# Designing a minibinder for thioredoxin-T, one interface residue at a time

The target is thioredoxin-T from the obscura subgroup of fruit flies, and the binder is a small helical protein.

Target sequence: MVHLVQSKEDLDQRVLEAGDKLIVIDFFANWCGPCKIISPKLEELAQQYADSAVVLKVNVDDNEDITIKYNVTSMPTFVFMKNGAVVDIFAGSNSDKLAKSMEKYVTNVCECQLECDQLTDEPGPSEGGSAQSISSIESGTAEAEDAAAADTTNDGAIEAIDQEGVLEN

Starting binder sequence: SEEEMLEILRKIVREQSPVELIRLKRENPKEYERLMRFAAENEDFIIETMRREGVSSYELHIYEGVIDHLKEAYRKLNQ

The predicted pose of the binder on its target:
């Protein structure tokens, strides 16, 4: 069940009531086409994880103070929270990433262990760094190269295919 | 001016950023009202102008959504 947040106070109450459940906040607007496209997937996931996650939607036009607080510069934006703390934020309407993120964070597998980051297949070669402890560096700069390539191929379509799709009107 | 309103719309559509729209509304409410009125009164002009500039069909749909939002906001403001 996806709850439409009515105010900052409503959001704060829902965060408090969630306890140790995962909180997923979807920032959206009625004028945001991609937000509408991903909405059915979010509702499906909310039902799937109803016992372990609280899914909230924030209409940015009705909740400007919340929108500014989270500095929502693109839509849709999904904020993942556990125990009153943000554990992840990302933007975009990628339904697979949304589903994987919900599965990842509802399991409680990684919330308290630093080694959980090392168990993911991210380009953080913490294992390969059997000596290094540079976790303070935005490892994001290094992994972007590998992750970008994988994401491109996983879209399935190579960009050259669009050349074939040239249709005359 | 129409060029100013068009540039504001281009930025909103390009970024899809609610923070930019909220800042405009709060920091310059008269300009925000002009944008709403511009969208409400000039939708066909805006869409045709963007089409002539070569904006993709996908982006045109985004423009249409933003314009519809601004038109509805303008209508509510005048109630």
């Amino acid at each position: 069940m996806v709850h439409l947040v009515q105010s900052k106070e409503d959001l704060d109450q829902r965060v408090l009531e969630a306890g140790d459940k995962l909180i997923v906040i979807d920032f959206f607007a009625n004028w945001c086409g991609p937000c509408k496209i991903i909405s059915p997937k979010l509702e499906e996931l909310a039902q799937q994880y109803a016992d372990s996650a609280v899914v909230l939607k924030v209409n940015v036009d009705d909740n400007e103070d919340i929108t500014i607080k989270y500095n929502v510069t693109s839509m849709p934006t999904f904020v993942f929270m556990k125990n009153g703390a943000v554990v992840d934020i990302f933007a975009g309407s990628n339904s697979d990433k949304l589903a994987k993120s919900m599965e990842k964070y509802v399991t409680n597998v990684c919330e308290c262990q630093l080694e959980c980051d090392q168990l993911t297949d991210e380009p953080g070669p913490s294992e390969g760094g059997s000596a290094q402890s540079i976790s303070s560096i935005e490892s994001g700069t290094a992994e972007a190269e590998d992750a970008a390539a994988a994401d491109t191929t996983n879209d399935g379509a190579i960009e050259a295919i669009d050349q074939e799709g040239v249709l005359e009107n | 001016s129409e060029e100013e309103m068009l540039e504001i719309l281009r930025k909103i559509v390009r970024e899809q950023s609610p923070v930019e729209l909220i800042r405009l509304k709060r920091e310059n409410p008269k300009e925000y009202e002009r944008l709403m009125r511009f969208a409400a009164e000039n939708e066909d002009f805006i869409i045709e102008t963007m089409r002539r500039e070569g904006v993709s069909s996908y982006e045109l749909h985004i423009y249409e959504g933003v314009i519809d939002h601004l038109k509805e906001a303008y209508r509510k403001l005048n109630q």

Every structure and every effect on binding described here is computed from models, and none of it has been tested in the lab.

## Around W31, E64 and T73

Would you expect K25->A together with G65->Y to loosen this binder's hold on the target? Yes, the mutant is predicted to bind worse, so the starting design stays the best design so far. Binder K25, on helix 2, packs against target E64 and forms a salt bridge with it. G65, on helix 4, only grazes target W31, which sits beside thioredoxin's well-known active-site cysteines. The mutant's modelled pose is too uncertain to show new contacts. Losing a positive charge opposite E64 probably hurts, but Y65 also adds bulk, and the two effects can't be separated.

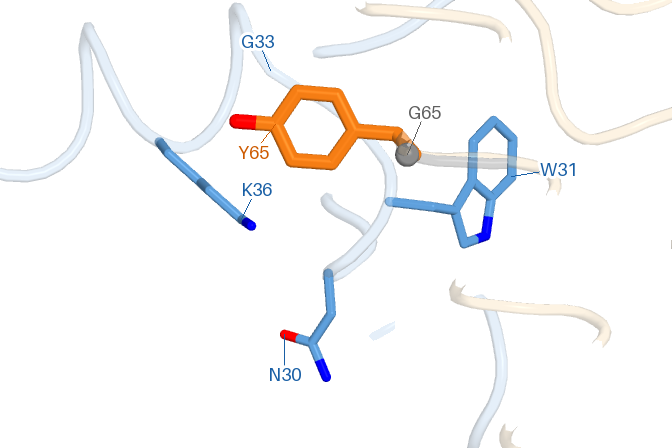
G65->Y near target residues W31, G33 and K36, with the old side chain in gray, the new one in orange and the target in blue, laid onto the earlier design's pose. In every panel, a dashed line is a polar contact in that particular model; the discussion ignores those that don't recur across predictions.

Does pairing S17->A with I22->E favour binding or disfavour it? It disfavours it, by prediction, and the starting design is kept. S17 lies in the loop before helix 2, where its side chain hydrogen-bonds to the backbone of target T73. I22, on helix 2, packs on E64, T67 and I68. Alanine can't make that side-chain hydrogen bond, and glutamate puts a negative charge near E64, so either change could plausibly contribute. The mutant's own contacts can't be read reliably.

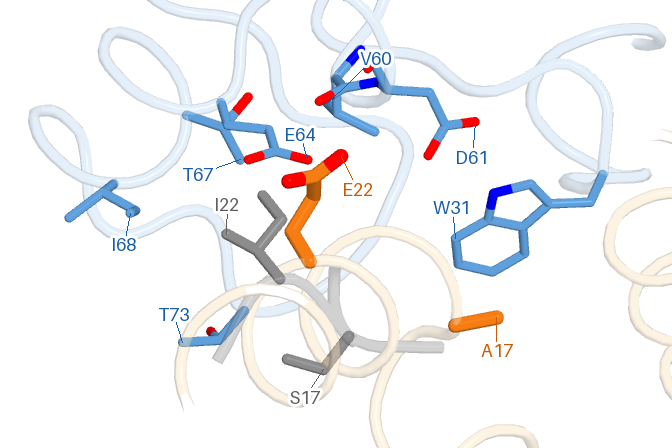
S17->A and I22->E near target residues T73, E64, T67 and I68, laid onto the earlier design's pose.

I would like to ask, if you don't mind, whether S17->E plus P18->V is bad news for the binding of the binder. Yes, it's predicted to be bad news, and the best design so far is unchanged. P18 opens helix 2 and packs on V60, T67, V72 and M75 of the target, right beside S17 and its bond to T73. Valine is also nonpolar, so a loss of greasy character is not an obvious explanation. Glutamate is larger than serine and charged, which may suit the spot poorly, but the model gives no dependable view of either replacement.

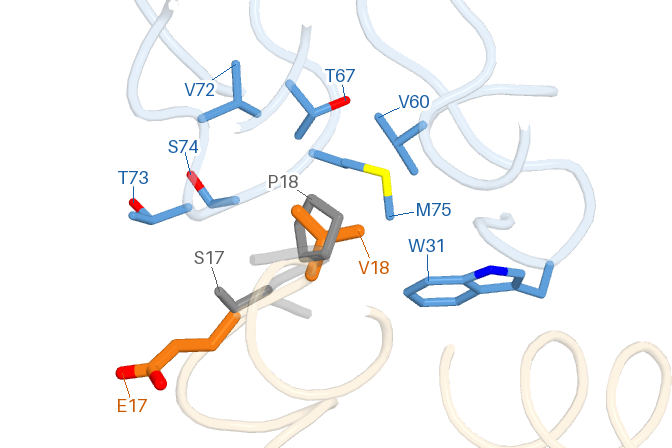
S17->E and P18->V near target residues T73, V60, V72 and M75.

Is the variant carrying P18->W and H69->V worth synthesizing if my goal is tighter predicted binding? No, it is predicted to bind worse, and the starting design remains the reference. The same P18 contacts are at stake, along with H69 on helix 4, which packs on target W31 and D61. Tryptophan is far bigger than proline and may not fit among V60, T67, V72 and M75. Valine is smaller than histidine and may cover less of the surface at 69. Without a firm pose, the blame can't be divided.

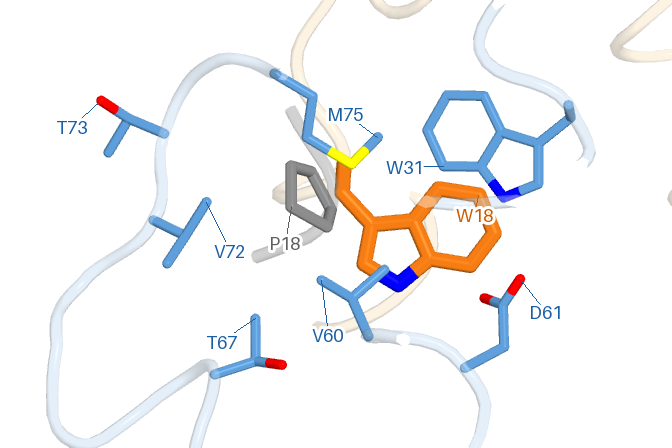
P18->W near target residues V60, T67, V72 and M75, laid onto the earlier design's pose.

Would you expect H69->Y with L77->K to loosen the hold? Yes, it is predicted to loosen, so the starting design still leads. H69 packs on W31 and D61, while L77, further along helix 4, has no steady contact with the target. That draws suspicion toward position 69, where tyrosine's extra size may be awkward. It is only suspicion, since the substitutions came together and the mutant's placement is unclear.

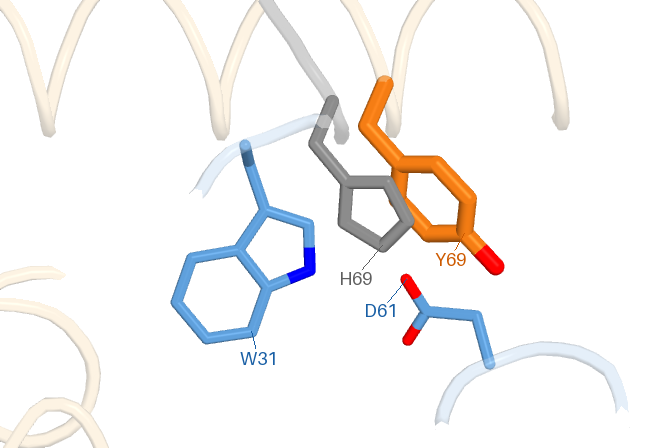
H69->Y near target residues W31 and D61.

## The W31 face and the start of helix 2

Does the combination of L21->H and V66->F favour binding or disfavour it? It favours it, and by a large predicted margin, so this mutant becomes the best design so far. Before, L21 on helix 2 and V66 on helix 4 both pack on target W31. Afterwards H21 makes only light contact with W31 and D61, while F66 still packs on W31. Nearby, P18 picks up T73 and S74 but gives up T67, and the backbone of V19 now hydrogen-bonds with the backbone of V72. A larger aromatic ring against tryptophan is a likely help, though the pair shares the credit.

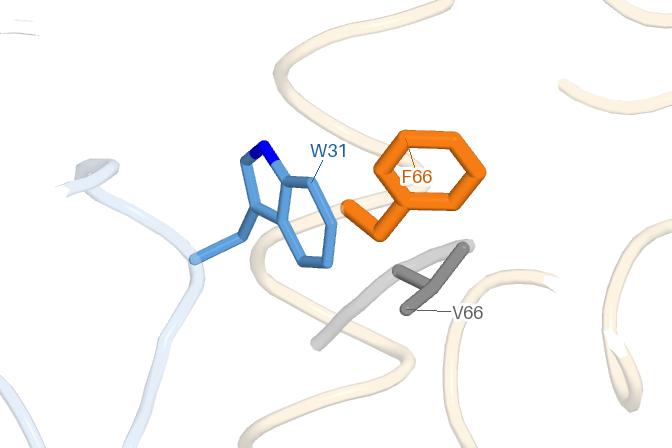
V66->F near target residue W31.

I would like to ask, if you don't mind, whether V19->E plus H69->L is bad news for binding. Yes, the prediction is worse, and the design with H21 and F66 is kept. In that design V19, on helix 2, packs on T67, N71, V72 and T73 and shares the backbone bond with V72. E19 keeps only T73. L69 holds D61 but loses W31, which I62 now packs against instead. The charged side chain probably suits this mostly uncharged patch poorly, though H69->L is present too.

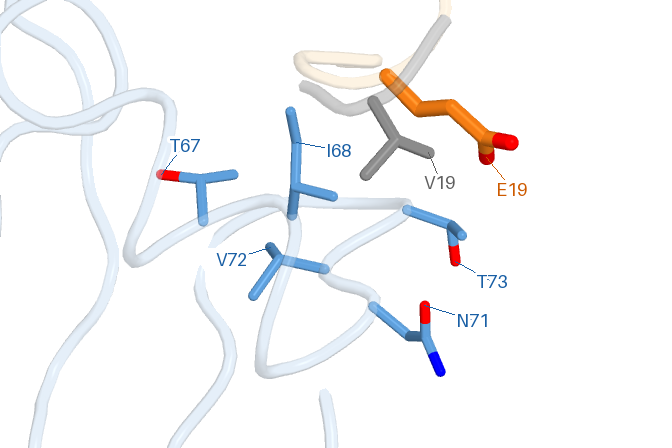
V19->E near target residues T67, N71, V72 and T73.

Is the I22->F and I62->V variant worth synthesizing for tighter predicted binding? No, it is predicted to bind far worse, so the best design so far stands. Oddly, the contacts look healthy. F22 keeps E64, T67 and I68 and adds V60, P18 regains T67, and V62 on helix 4 still lightly touches W31 and G33, as I62 did. The contacts don't explain this result, which is a useful warning that more packing doesn't guarantee better predicted binding.

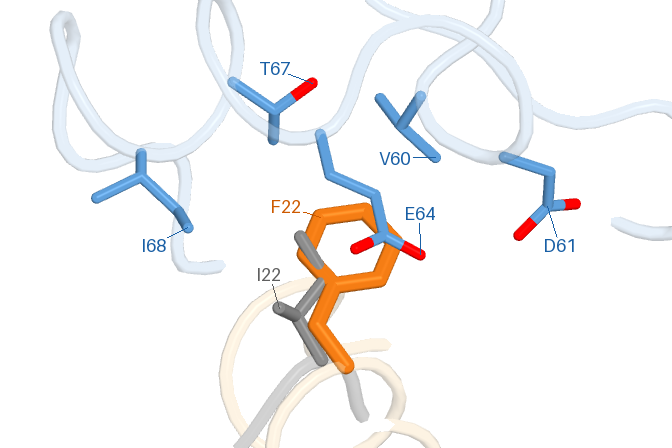
I22->F near target residues V60, E64, T67 and I68.

Would you expect P18->I alongside G65->W to loosen the hold? Yes, it is predicted to loosen a great deal, and nothing is carried forward. P18 now packs on V60, V72, T73, S74 and M75, while G65 barely reaches W31. Isoleucine is greasy but shaped differently from proline, and tryptophan adds much bulk where there was no side chain. Either could disturb the fit, and the uncertain pose can't say which.

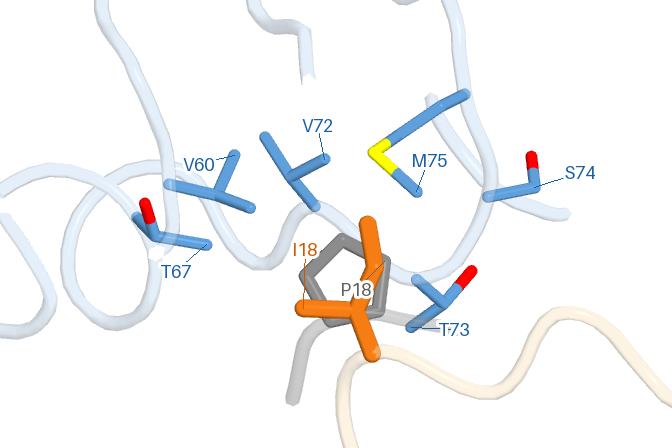
P18->I near target residues V60, V72, T73, S74 and M75.

## From G33 to the E64 patch

Does Y58->W favour binding or disfavour it? Neither, it seems: predicted binding is about the same, and the best design so far keeps Y58. This residue, on helix 4, lightly touches G33, P34 and I37 of the target. W58 packs on all three more firmly, yet the prediction shows no benefit, and the contacts don't tell us why.

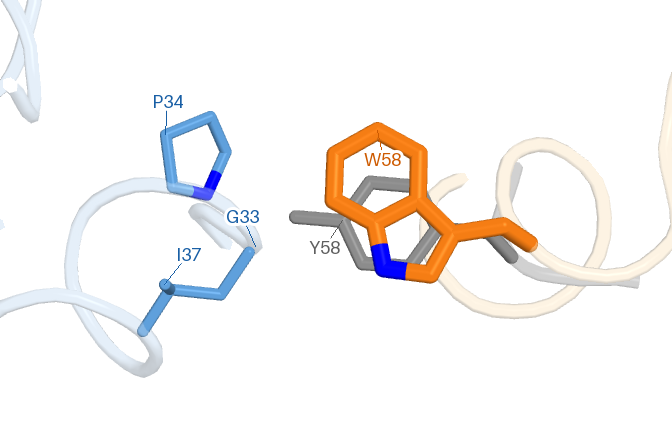
Y58->W near target residues G33, P34 and I37.

I would like to ask, if you don't mind, whether V19->R is bad news for the binder. Yes, it's predicted to be very bad news, and V19 stays. This substitution stands alone, so the large drop belongs to it. V19 packs on T67, N71, V72 and T73, and a long, positively charged side chain is probably a poor replacement for a compact greasy one there. The pose of R19 itself is not reliable.

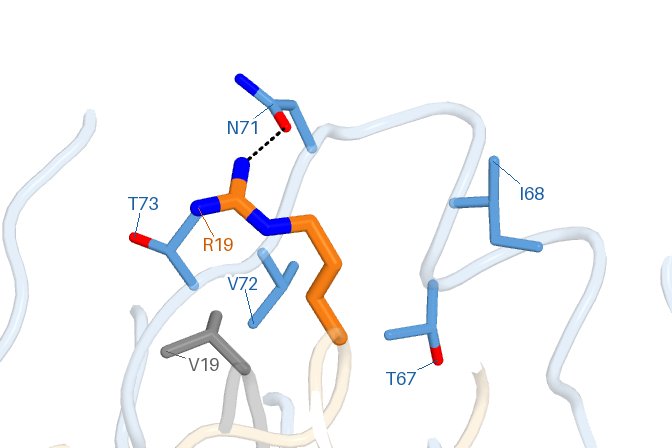
V19->R near target residues T67, N71, V72 and T73.

Is the I12->L and R26->Y variant worth synthesizing if tighter predicted binding is the goal? No, it is predicted to bind worse, and the best design so far is retained. R26, on helix 2, packs on target E64 and forms a salt bridge with it. Y26 still packs there and makes a hydrogen bond, but it has no positive charge, which likely weakens the pairing. I12, on helix 1, loses its faint touch on W31 when it becomes leucine, so it may contribute too.

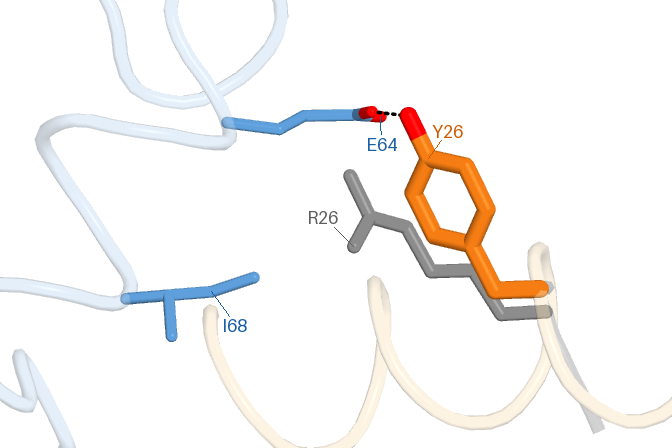
R26->Y near target residues E64 and I68.

Would you expect H21->N to loosen the hold? Yes, predicted binding gets worse, and H21 is kept. With only one substitution, the effect is its own. H21 lightly touches W31 and D61, while N21 touches only D61. Asparagine is smaller and lacks an aromatic ring, so the lost contact with W31 is a reasonable explanation.

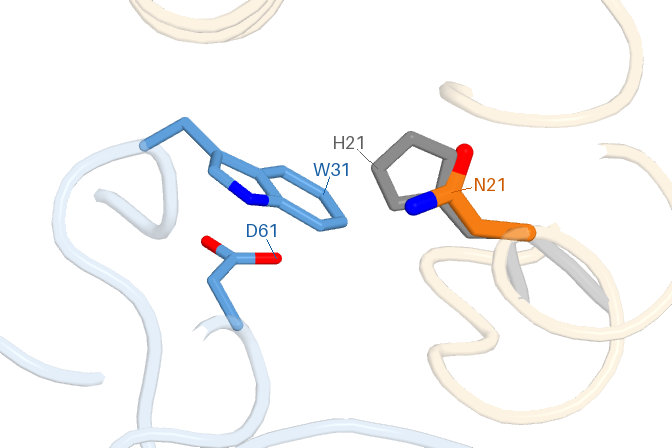
H21->N near target residues W31 and D61.

Does I22->T with R26->M favour binding or disfavour it? It strongly disfavours it, by prediction, so both original residues remain. I22 packs on E64, T67 and I68, and R26 pairs its charge with E64. Threonine is smaller and more polar than isoleucine, and methionine carries no charge. Both losses plausibly matter, but no trustworthy pose shows how they share the damage.

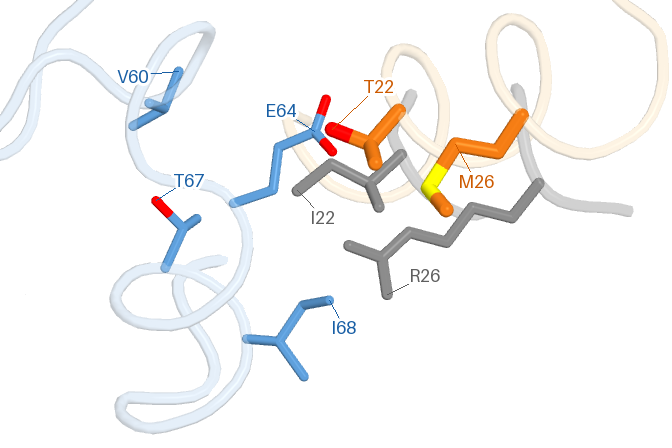
I22->T and R26->M near target residues E64, T67 and I68.

I would like to ask, if you don't mind, whether V19->F plus K25->Y is bad news. Yes, the predicted loss is large, and the best design so far doesn't change. V19 has its packing around V72, and K25 its salt bridge with E64. Phenylalanine stays greasy but is much larger than valine, and tyrosine gives up lysine's positive charge. Either may be responsible, and the model can't place the new side chains with confidence.

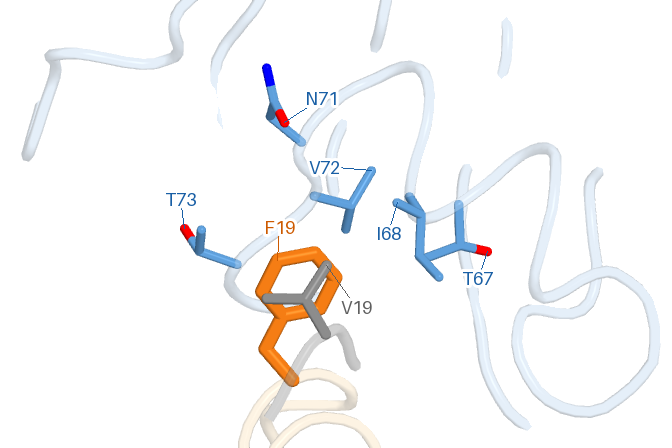
V19->F near target residues T67, N71, V72 and T73.

## D61, W31 and the binder's loop

Is the H69->L variant worth synthesizing if my goal is tighter predicted binding? Yes, likely worth it: it is predicted to bind better and becomes the best design so far. L69 keeps D61 but drops W31. In exchange, Q16 from the loop and I62 from helix 4 now pack on W31, which may more than compensate. Because H69->L stands alone here, it also suggests that V19->E was the harmful half of the earlier pair.

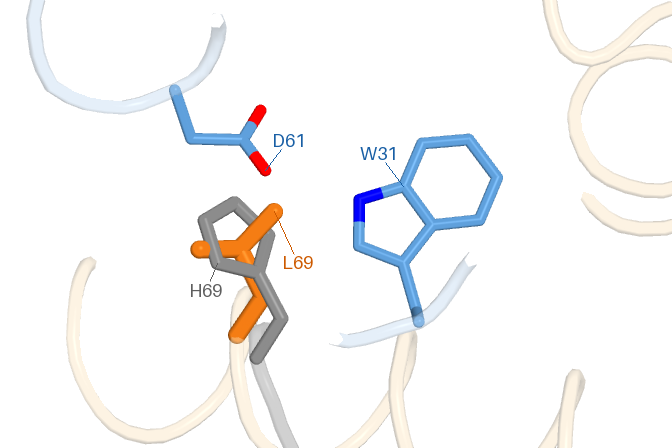
H69->L near target residues W31 and D61.

Would you expect S17->R with L69->F to loosen the hold? Yes, it is predicted to loosen greatly, so S17 and L69 stay. R17 loses the side-chain hydrogen bond to T73's backbone and only brushes that residue. F69 does pack on both W31 and D61, and H21 gains a hydrogen bond to D61, but Q16 leaves W31, P18 leaves V72 and V19 leaves N71. The lost bond is a likely factor, though the pair can't be untangled.

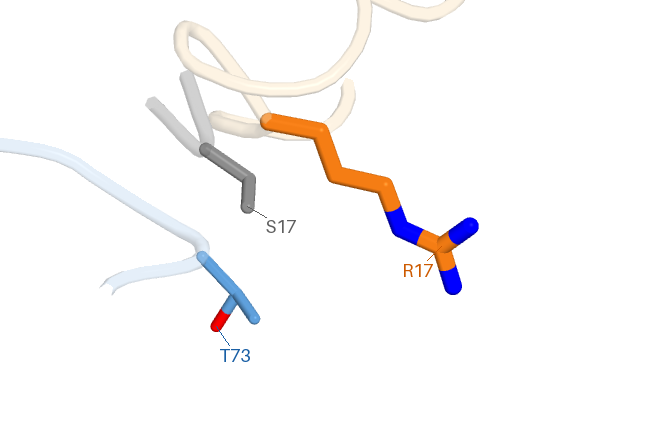
S17->R near target residue T73, with the old binder laid onto the new pose.

Does Q16->M together with I62->M favour binding or disfavour it? It favours it, by prediction, and this mutant becomes the best design so far. Q16 packs on W31, while M16 packs on W31, C32 and P34 and keeps its backbone hydrogen bond with M75. M62 still packs on G33 but lets go of W31. Methionine's long, nonpolar side chain probably suits the surface at position 16, although I62->M shares the credit.

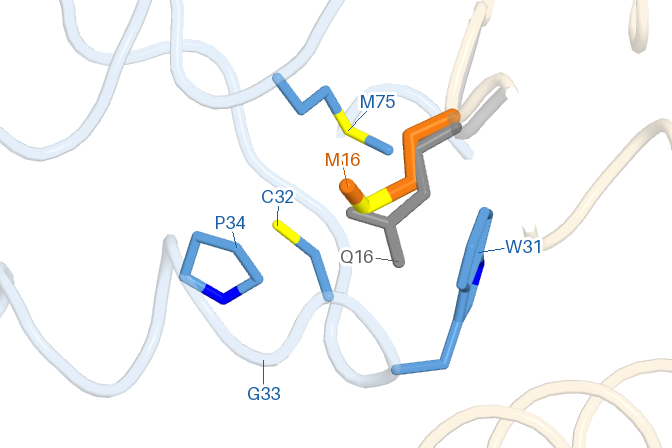
Q16->M near target residues W31, C32, P34 and M75.

This last mutant is the overall best, predicted to bind far better than the starting design. It carries Q16->M, L21->H, I62->M, V66->F and H69->L.

Final binder sequence: SEEEMLEILRKIVREMSPVEHIRLKRENPKEYERLMRFAAENEDFIIETMRREGVSSYELHMYEGFIDLLKEAYRKLNQ

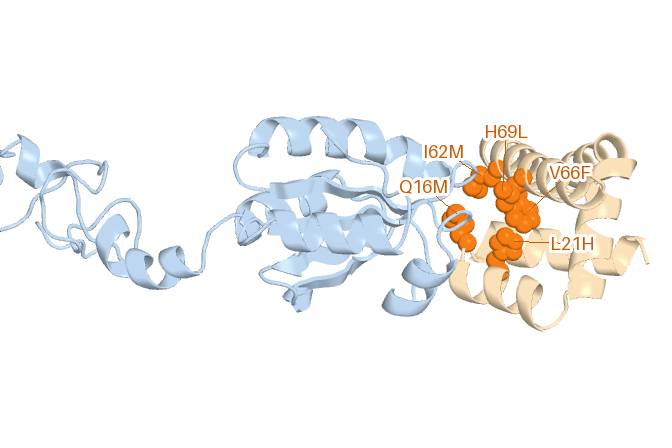
The whole final complex, with the target in pale blue, the binder in pale orange and the side chains that differ from the start shown as orange spheres.

## What this target wants from a binder

The predictions favor a greasy, well-fitted contact with target W31. F66 and M16 supply much of it in the final model, and M16 also reaches C32 and P34. Leucine is the favored choice at 69, beside D61. Tyrosine, valine and phenylalanine all appeared there in losing pairs, so their own effects remain unsettled. At 21, histidine is predicted to beat asparagine.

At the start of helix 2, the predictions favor keeping S17, P18 and V19. Every replacement tried at these positions came with a predicted loss, but only V19->R was tested alone. A small side chain that can hydrogen-bond to T73's backbone suits 17, proline suits 18, and compact, uncharged valine suits 19. I22 also looks best left as isoleucine, since glutamate, threonine and even phenylalanine all sat in losing pairs.

Near E64, positive charges at 25 and 26 are the safer choice, again judged from pairs. Large aromatics at G65 are best avoided until tested alone. Y58 can become tryptophan with no predicted gain, a reminder that extra contact alone is a poor guide.